Client: The target is a MarR family transcriptional regulator from Mycobacterium: MTQSDGRHHESGIRAEEFLRKRLLLDGLAMCVPMAHVTSVMRREQLADTVAGQQDVVLHTIRSLLDDGLMKIGEILGASDERVVPWDLSIDAAMDRVRDLFVGHCDEPTLWDLTIWLQLTPEGERLAESLQSRQ

The starting design is a 68-residue minibinder: MVERREITIDAKKLPNGKFDPLKLIEIIKELKEEYPDATPSIIDSDIKVFLFRFKSDEEILDVVVRFE

Predicted complex (target, then binder):
Amino acid sequence: MTQSDGRHHESGIRAEEFLRKRLLLDGLAMCVPMAHVTSVMRREQLADTVAGQQDVVLHTIRSLLDDGLMKIGEILGASDERVVPWDLSIDAAMDRVRDLFVGHCDEPTLWDLTIWLQLTPEGERLAESLQSRQ
Amino acid sequence: MVERREITIDAKKLPNGKFDPLKLIEIIKELKEEYPDATPSIIDSDIKVFLFRFKSDEEILDVVVRFE
């Protein structure tokens, strides 16, 4: 029990670092829908189980919101509209993401193109810095 | 018998050079209306391309949406 708990925690941190960097970089080219987040998780095999994938996604999104690097919400309006953030605290926004992404994991149409992330000005500056070091 | 085909839909990026999320949503909505018996899923995405699969008992339709 003890060894697997330690490996799981450490593996999740590495996956979170990868996903965080990937979402920051991809945010330079797009508003990022949850469908893209799950596509990255699958393509890069960032977790072995569905529950592990959900944990990596939730922790990564939380870290981006907490650090003020991305905002979360919905796409409204004309073609050049940006993500309109949910009028929610970070805790309430994460509860909504969990309810949809975990609670309705077998109904991806409820969350795949309805939950969107967008870089903040600070997130854009960080992502541009990361892009220049590649 | 399950028939399989693939189509590509070319779309324009926004004037700022970024992906157009409203156009993507519109495309998927129109396809859901055209294929009401199919179950859509997103099977891949990249910064310029989304790959959708519309699957029913009779057909698999793969839709590549490319932004240029």

Where do they meet?

Consultant: The binder's first helix, third strand and nearby loops cover a hydrophobic patch that includes target Met30, Ile75, Leu113 and Trp116. Its second strand meets the target's polar His36, Ser39, Arg42 and Arg43. All structures and binding effects here are computed estimates, presumably reasonable but unmeasured.

Client: What does Asp46→Gln do in the binder's second strand?

Consultant: It is predicted to be very damaging. Asp46 only grazes target Arg22, His36 and Arg43, yet the variant cannot be placed reliably. Negative charge near those arginines may matter.

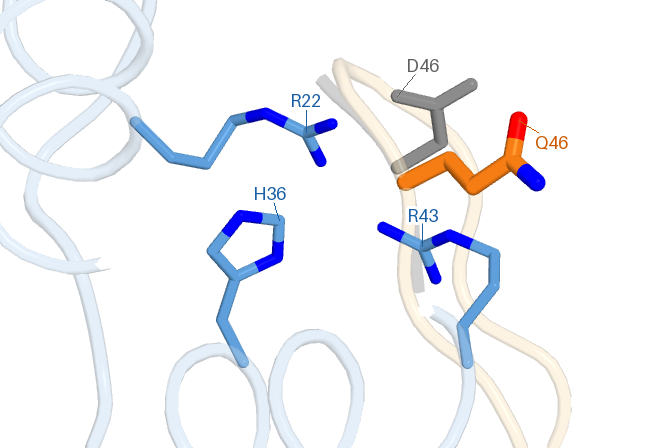
Asp46→Gln beside target Arg22, His36 and Arg43, with the old side chain gray, the new orange and target residues blue. Throughout, dashed lines are the polar contacts of just the one model drawn; the description keeps to bonds found in a majority of the models.

Client: And Asp44→Asn, on the same strand?

Consultant: This is expected to reduce affinity. Asparagine hydrogen-bonds to target Ser39 and Arg43 but, being neutral, loses the Arg43 salt bridge, the likely cost.

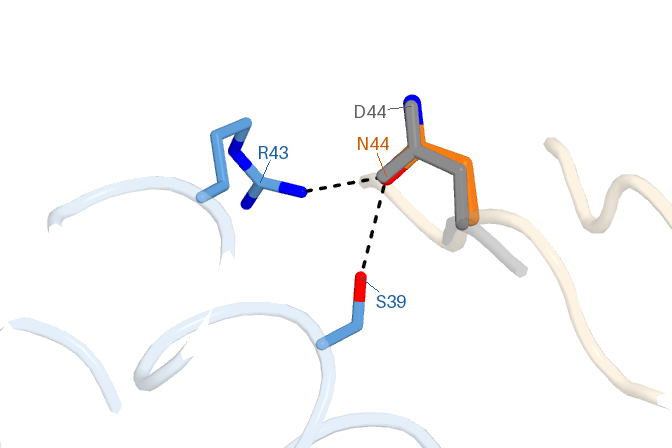
Asp44→Asn with target Ser39 and Arg43.

Client: What about Ile28→Val in the first helix?

Consultant: The change is predicted to be advantageous and enters the running best. The smaller valine still rests against target Leu113, while binder Ser45 gains a hydrogen bond to target Ser39, perhaps through subtle reseating.

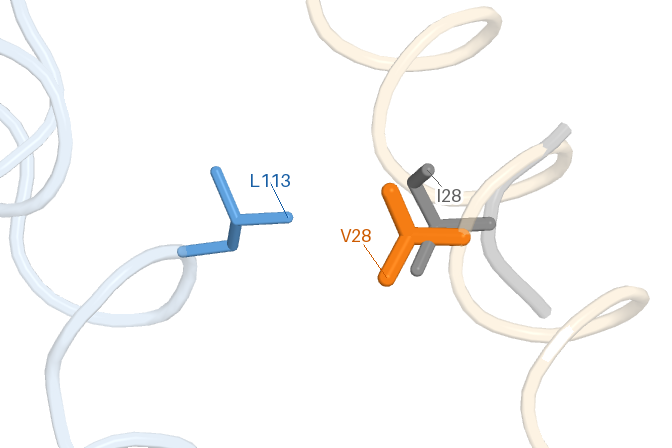
Ile28→Val with target Leu113.

Client: Ile43→Thr, in the second strand?

Consultant: Affinity is expected to fall. The backbone hydrogen bond to target Arg42 persists, and binder Asp46 even gains a salt bridge to target Arg22, so the contacts don't explain it.

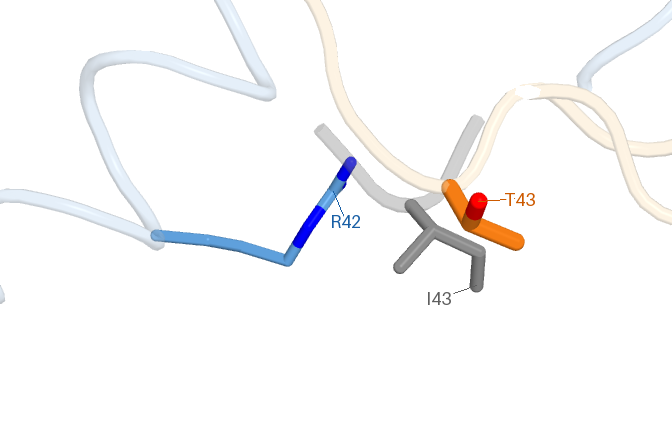
Ile43→Thr with target Arg42.

Client: How does the loop change Phe19→Tyr fare?

Consultant: It is predicted to be tolerated, without benefit, so phenylalanine stays. Both residues touch target Met30 and bond backbone to backbone with target Ala29; the hydroxyl apparently adds little.

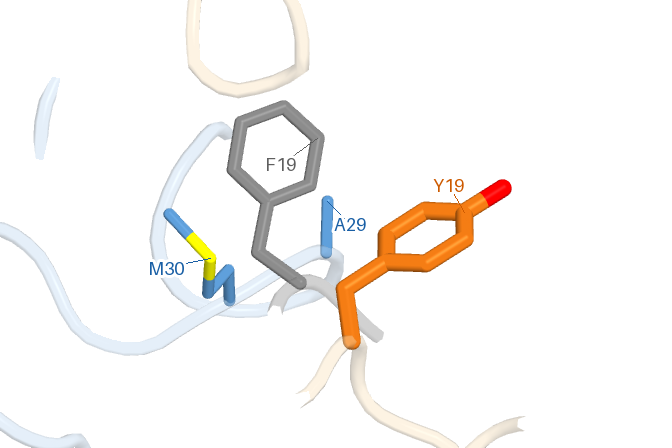
Phe19→Tyr with target Ala29 and Met30.

Client: Suppose the second strand takes Ile42→Met, Asp44→Thr and Ser45→His together?

Consultant: That trial is expected to reduce affinity sharply. Met42 adds contact with target Pro33, but Thr44 lacks the salt bridge to target Arg43, and His45 loses serine's hydrogen bonds to target His36, Ser39 and Arg43. No single change can be blamed.

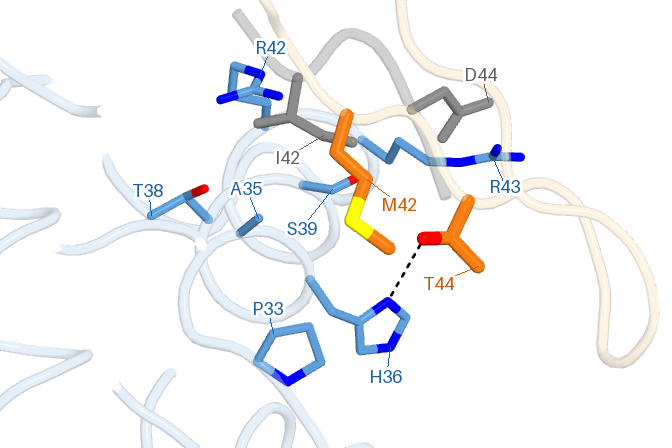
Ile42→Met and Asp44→Thr with target Pro33, Ala35, His36, Ser39 and Arg43.

Client: And Ser45→Glu alone?

Consultant: Severely damaging, by prediction. Serine's hydrogen bonds vanish, leaving glutamate just brushing target Arg43. Despite its complementary charge, it is probably too long to let the strand sit close.

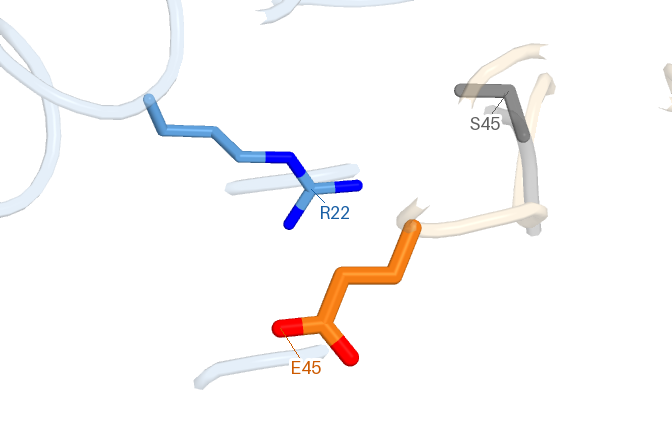
Ser45→Glu with target Arg22, the old binder overlaid on the new pose.

Client: What of Leu14→Trp in a loop, Leu22→Phe in the first helix and Ser45→Asp?

Consultant: A large loss of affinity is expected. Beforehand, Leu14 has no lasting contact, Leu22 lies against target Ile75 and Gly77, and Ser45 holds its polar network; afterwards, no dependable pose emerges. Losing serine is a plausible cause, though not isolated here.

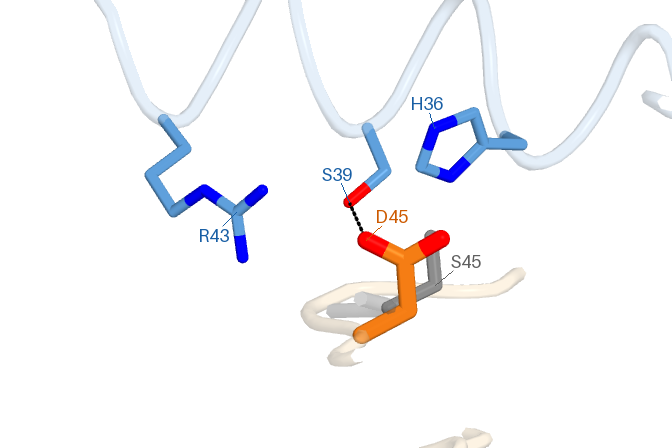
Ser45→Asp with target His36, Ser39 and Arg43.

Client: Leu24→Glu, in the first helix?

Consultant: It is predicted to be highly damaging, leaving the binder's placement uncertain. Leucine only skims target Leu113 and Trp116, but a charge may suit that greasy surface poorly or disturb the binder's fold.

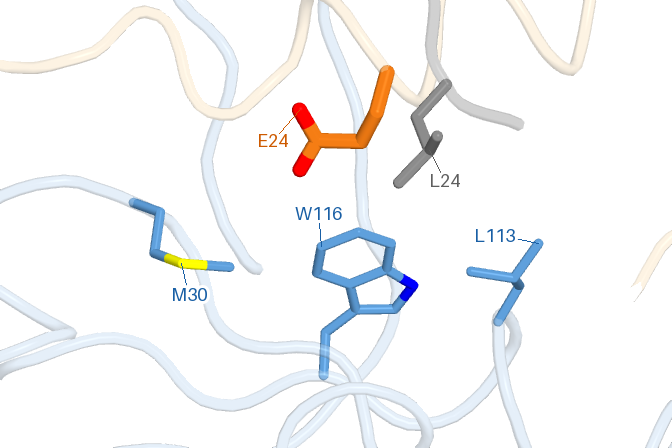
Leu24→Glu with target Met30, Leu113 and Trp116.

Client: What happens with Phe52→Asn in the third strand?

Consultant: Expected affinity drops steeply. The ring leans on target Leu113, whereas the asparagine variant finds no convincing arrangement. A small polar group presumably cannot replace that hydrophobic cover.

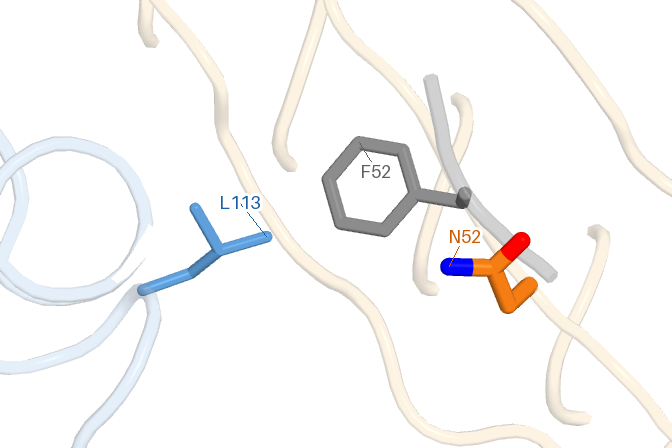
Phe52→Asn with target Leu113, the variant overlaid on the earlier pose.

Client: And Phe50→Gly, on that strand too?

Consultant: This is also predicted to be very damaging. Contact with target Met30 and Pro33 disappears, and binder Asp44 and Ser45 lose hydrogen bonds, suggesting that the ring helps position the polar strand.

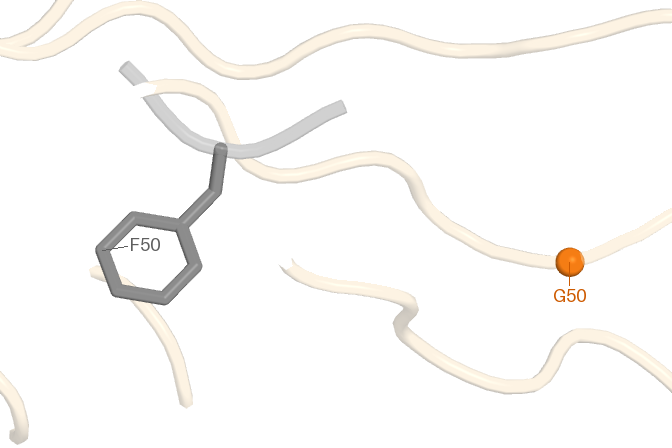
Phe50→Gly, the old binder overlaid on the new pose.

Client: How about combining Phe19→Tyr, Asp46→Ile and Phe50→Glu?

Consultant: Together they are expected to reduce affinity greatly, and no trustworthy pose results. Tyrosine alone seems harmless, so suspicion falls on removing a charge near target Arg43, putting one beside target Met30, or both.

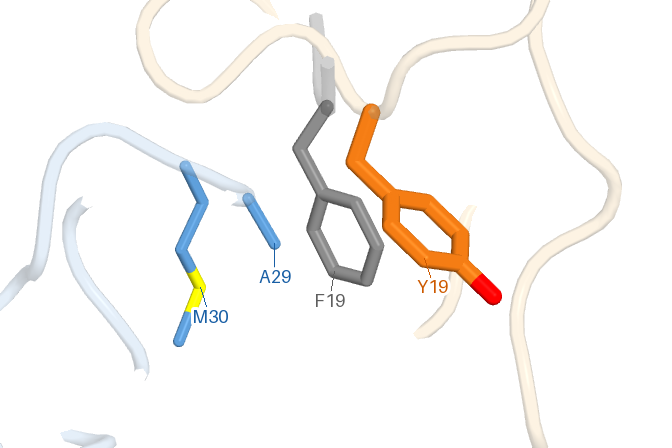
Phe19→Tyr with target Ala29 and Met30, the variant overlaid on the earlier pose.

Client: Asp20→Ser, in the loop before the first helix?

Consultant: That is expected to enhance affinity, and Ser20 joins Val28 in the running best. Aspartate has no stable partner, whereas serine hydrogen-bonds to target Glu81, as does the backbone of binder Leu22. Removing repulsion between two acids probably outweighs the losses, including binder Phe19's bond to target Ala29.

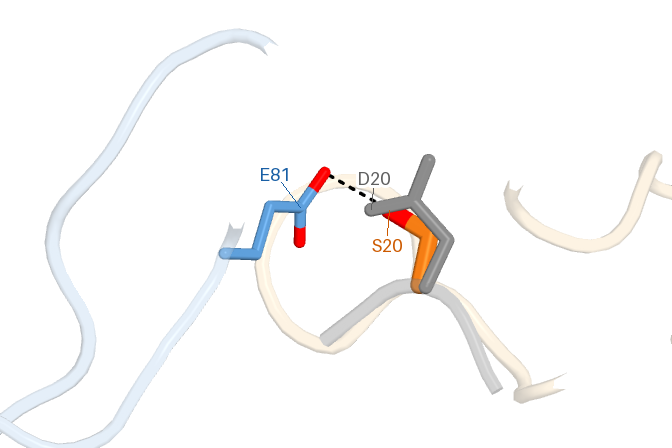
Asp20→Ser with target Glu81.

Client: What do Phe19→Leu, Pro21→Lys in the first helix and Phe52→Leu do?

Consultant: The combination is predicted to be damaging. Leu19 restores the backbone bond to target Ala29, but Lys21 gives up proline's contact with target Ile75, and Leu52 no longer reaches target Leu113. Either loss could contribute.

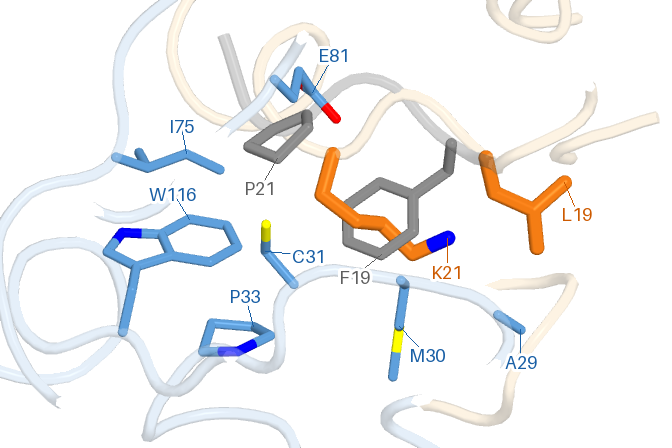
Pro21→Lys and Phe19→Leu with target Ala29, Met30, Ile75, Glu81 and Trp116.

Client: And Phe19→Leu with Leu22→Met and Val28→Leu?

Consultant: Predicted affinity is much reduced. Leu19 and Leu28 keep contact with target Met30 and Leu113, respectively, but Met22's backbone bonds to target Asp80 instead of Glu81, and binder Ser20 loses Glu81 too. That rearrangement may be the cost, whichever change drives it.

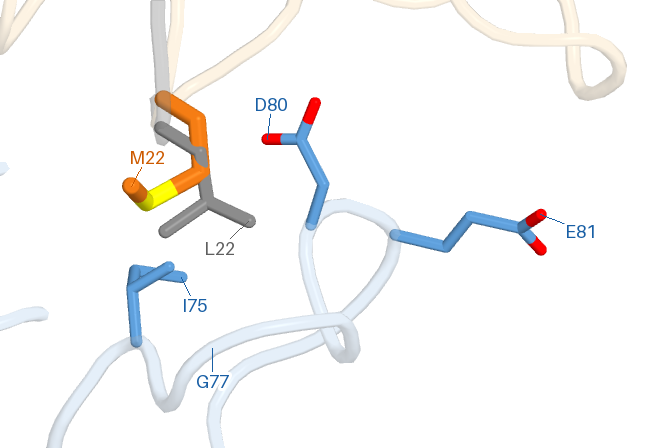
Leu22→Met with target Ile75, Gly77, Asp80 and Glu81.

Client: What about the loop change Lys18→Arg, plus Pro21→Ala and Asp46→Glu?

Consultant: This trial is predicted to be damaging. Glu46 gains a salt bridge to target Arg43, and Ala21 still touches target Ile75 and Trp116. However, Arg18 loosens from target Ala29, and binder Ile25 and Val28 lose target Trp116 and Leu113, which may outweigh the gain.

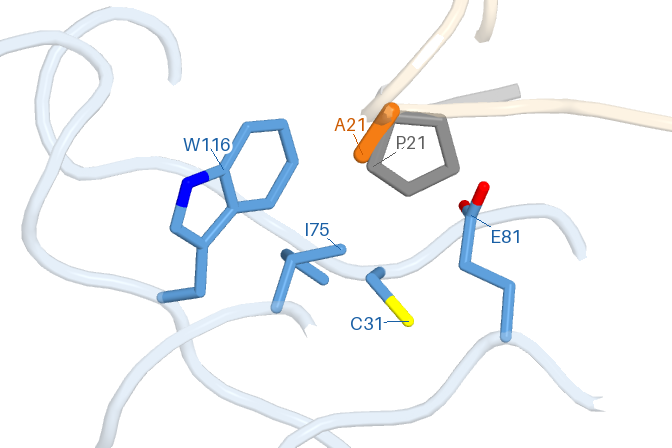
Pro21→Ala with target Cys31, Ile75, Glu81 and Trp116.

Client: Phe19→Val and Pro21→Ala, with Ile47→Pro in the loop after the second strand?

Consultant: These are expected to enhance affinity, and all three enter the running best. Val19 regains the backbone bond to target Ala29, and Ala21 forms one to target Glu81, plausibly using the amide hydrogen proline lacks. Pro47 keeps target Asp26 and Ala29 and adds Met30, though binder Asp44 loses its bond to target Ser39. Credit belongs to the set.

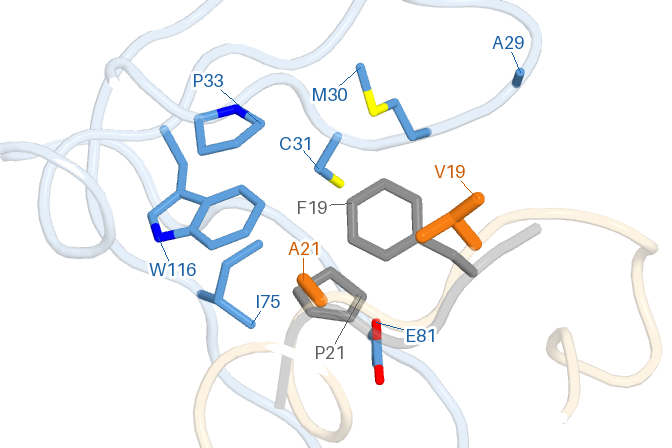
Pro21→Ala and Phe19→Val with target Ala29, Met30, Ile75, Glu81 and Trp116.

Client: How does Leu22→Arg fare alongside Thr39→Ile and Ile43→Thr in the second strand?

Consultant: The prediction is strongly damaging. Arg22 keeps target Glu81 and bonds to Gly77 but loses Ile75, while Thr43 loses the backbone bond to target Arg42. Binder position 39 has no steady partner either way. Both ends of the interface seem to suffer.

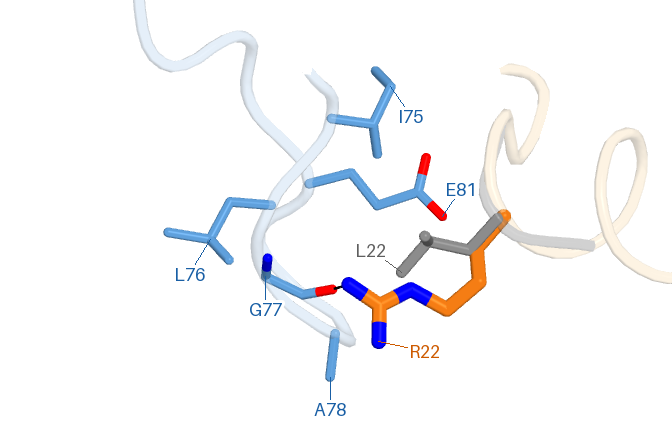
Leu22→Arg with target Ile75, Gly77 and Glu81.

Client: And Ile25→Val in the first helix?

Consultant: It is predicted to be tolerated but no better, so isoleucine stays. Either side chain reaches target Trp116, suggesting the extra carbon is dispensable.

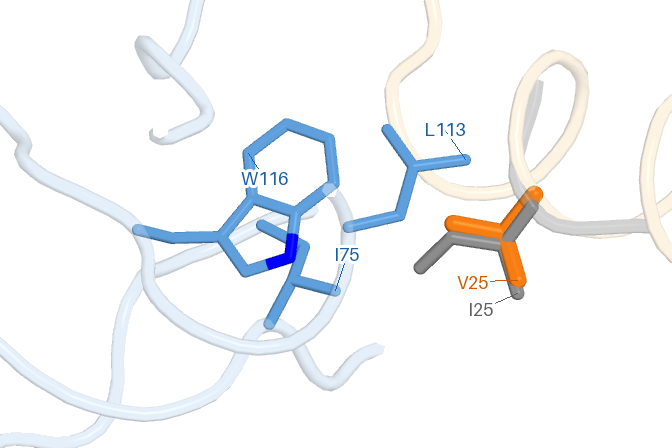
Ile25→Val with target Ile75, Leu113 and Trp116.

Client: Which design comes out best overall?

Consultant: The one carrying Phe19→Val, Asp20→Ser, Pro21→Ala, Ile28→Val and Ile47→Pro. It is predicted to be far better than the start, with a confidently modelled interface: MVERREITIDAKKLPNGKVSALKLIEIVKELKEEYPDATPSIIDSDPKVFLFRFKSDEEILDVVVRFE

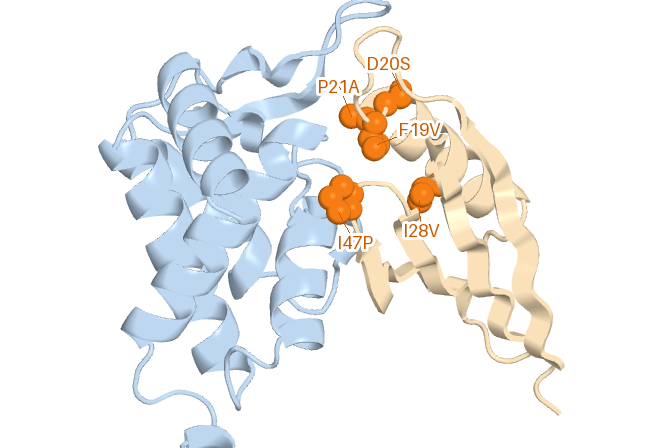
The final complex, with the target pale blue, the binder pale orange and side chains differing from the start as orange spheres.

Client: So what does this target want from a binder?

Consultant: The predictions favor hydrophobic cover beside a closely fitted polar strand. Binder Phe50, Val19 and Pro47 cover target Met30; binder Phe52, Leu24 and Val28 meet target Leu113; and binder Ala21, Leu22 and Ile25 span target Ile75 and Trp116.

On the strand, they favor a small hydrogen-bonding Ser45 facing target His36 and Ser39, acidic Asp44 and Asp46 near target Arg43, and Ile42 and Ile43 offering their backbones to target Arg42. Near target Glu81, they favor neutral Ser20 and available backbone groups at binder positions 21 and 22.

They argue against an acid at binder position 20 or 24, a larger residue at 45, neutralizing 44 or 46, and giving up the rings at 50 and 52.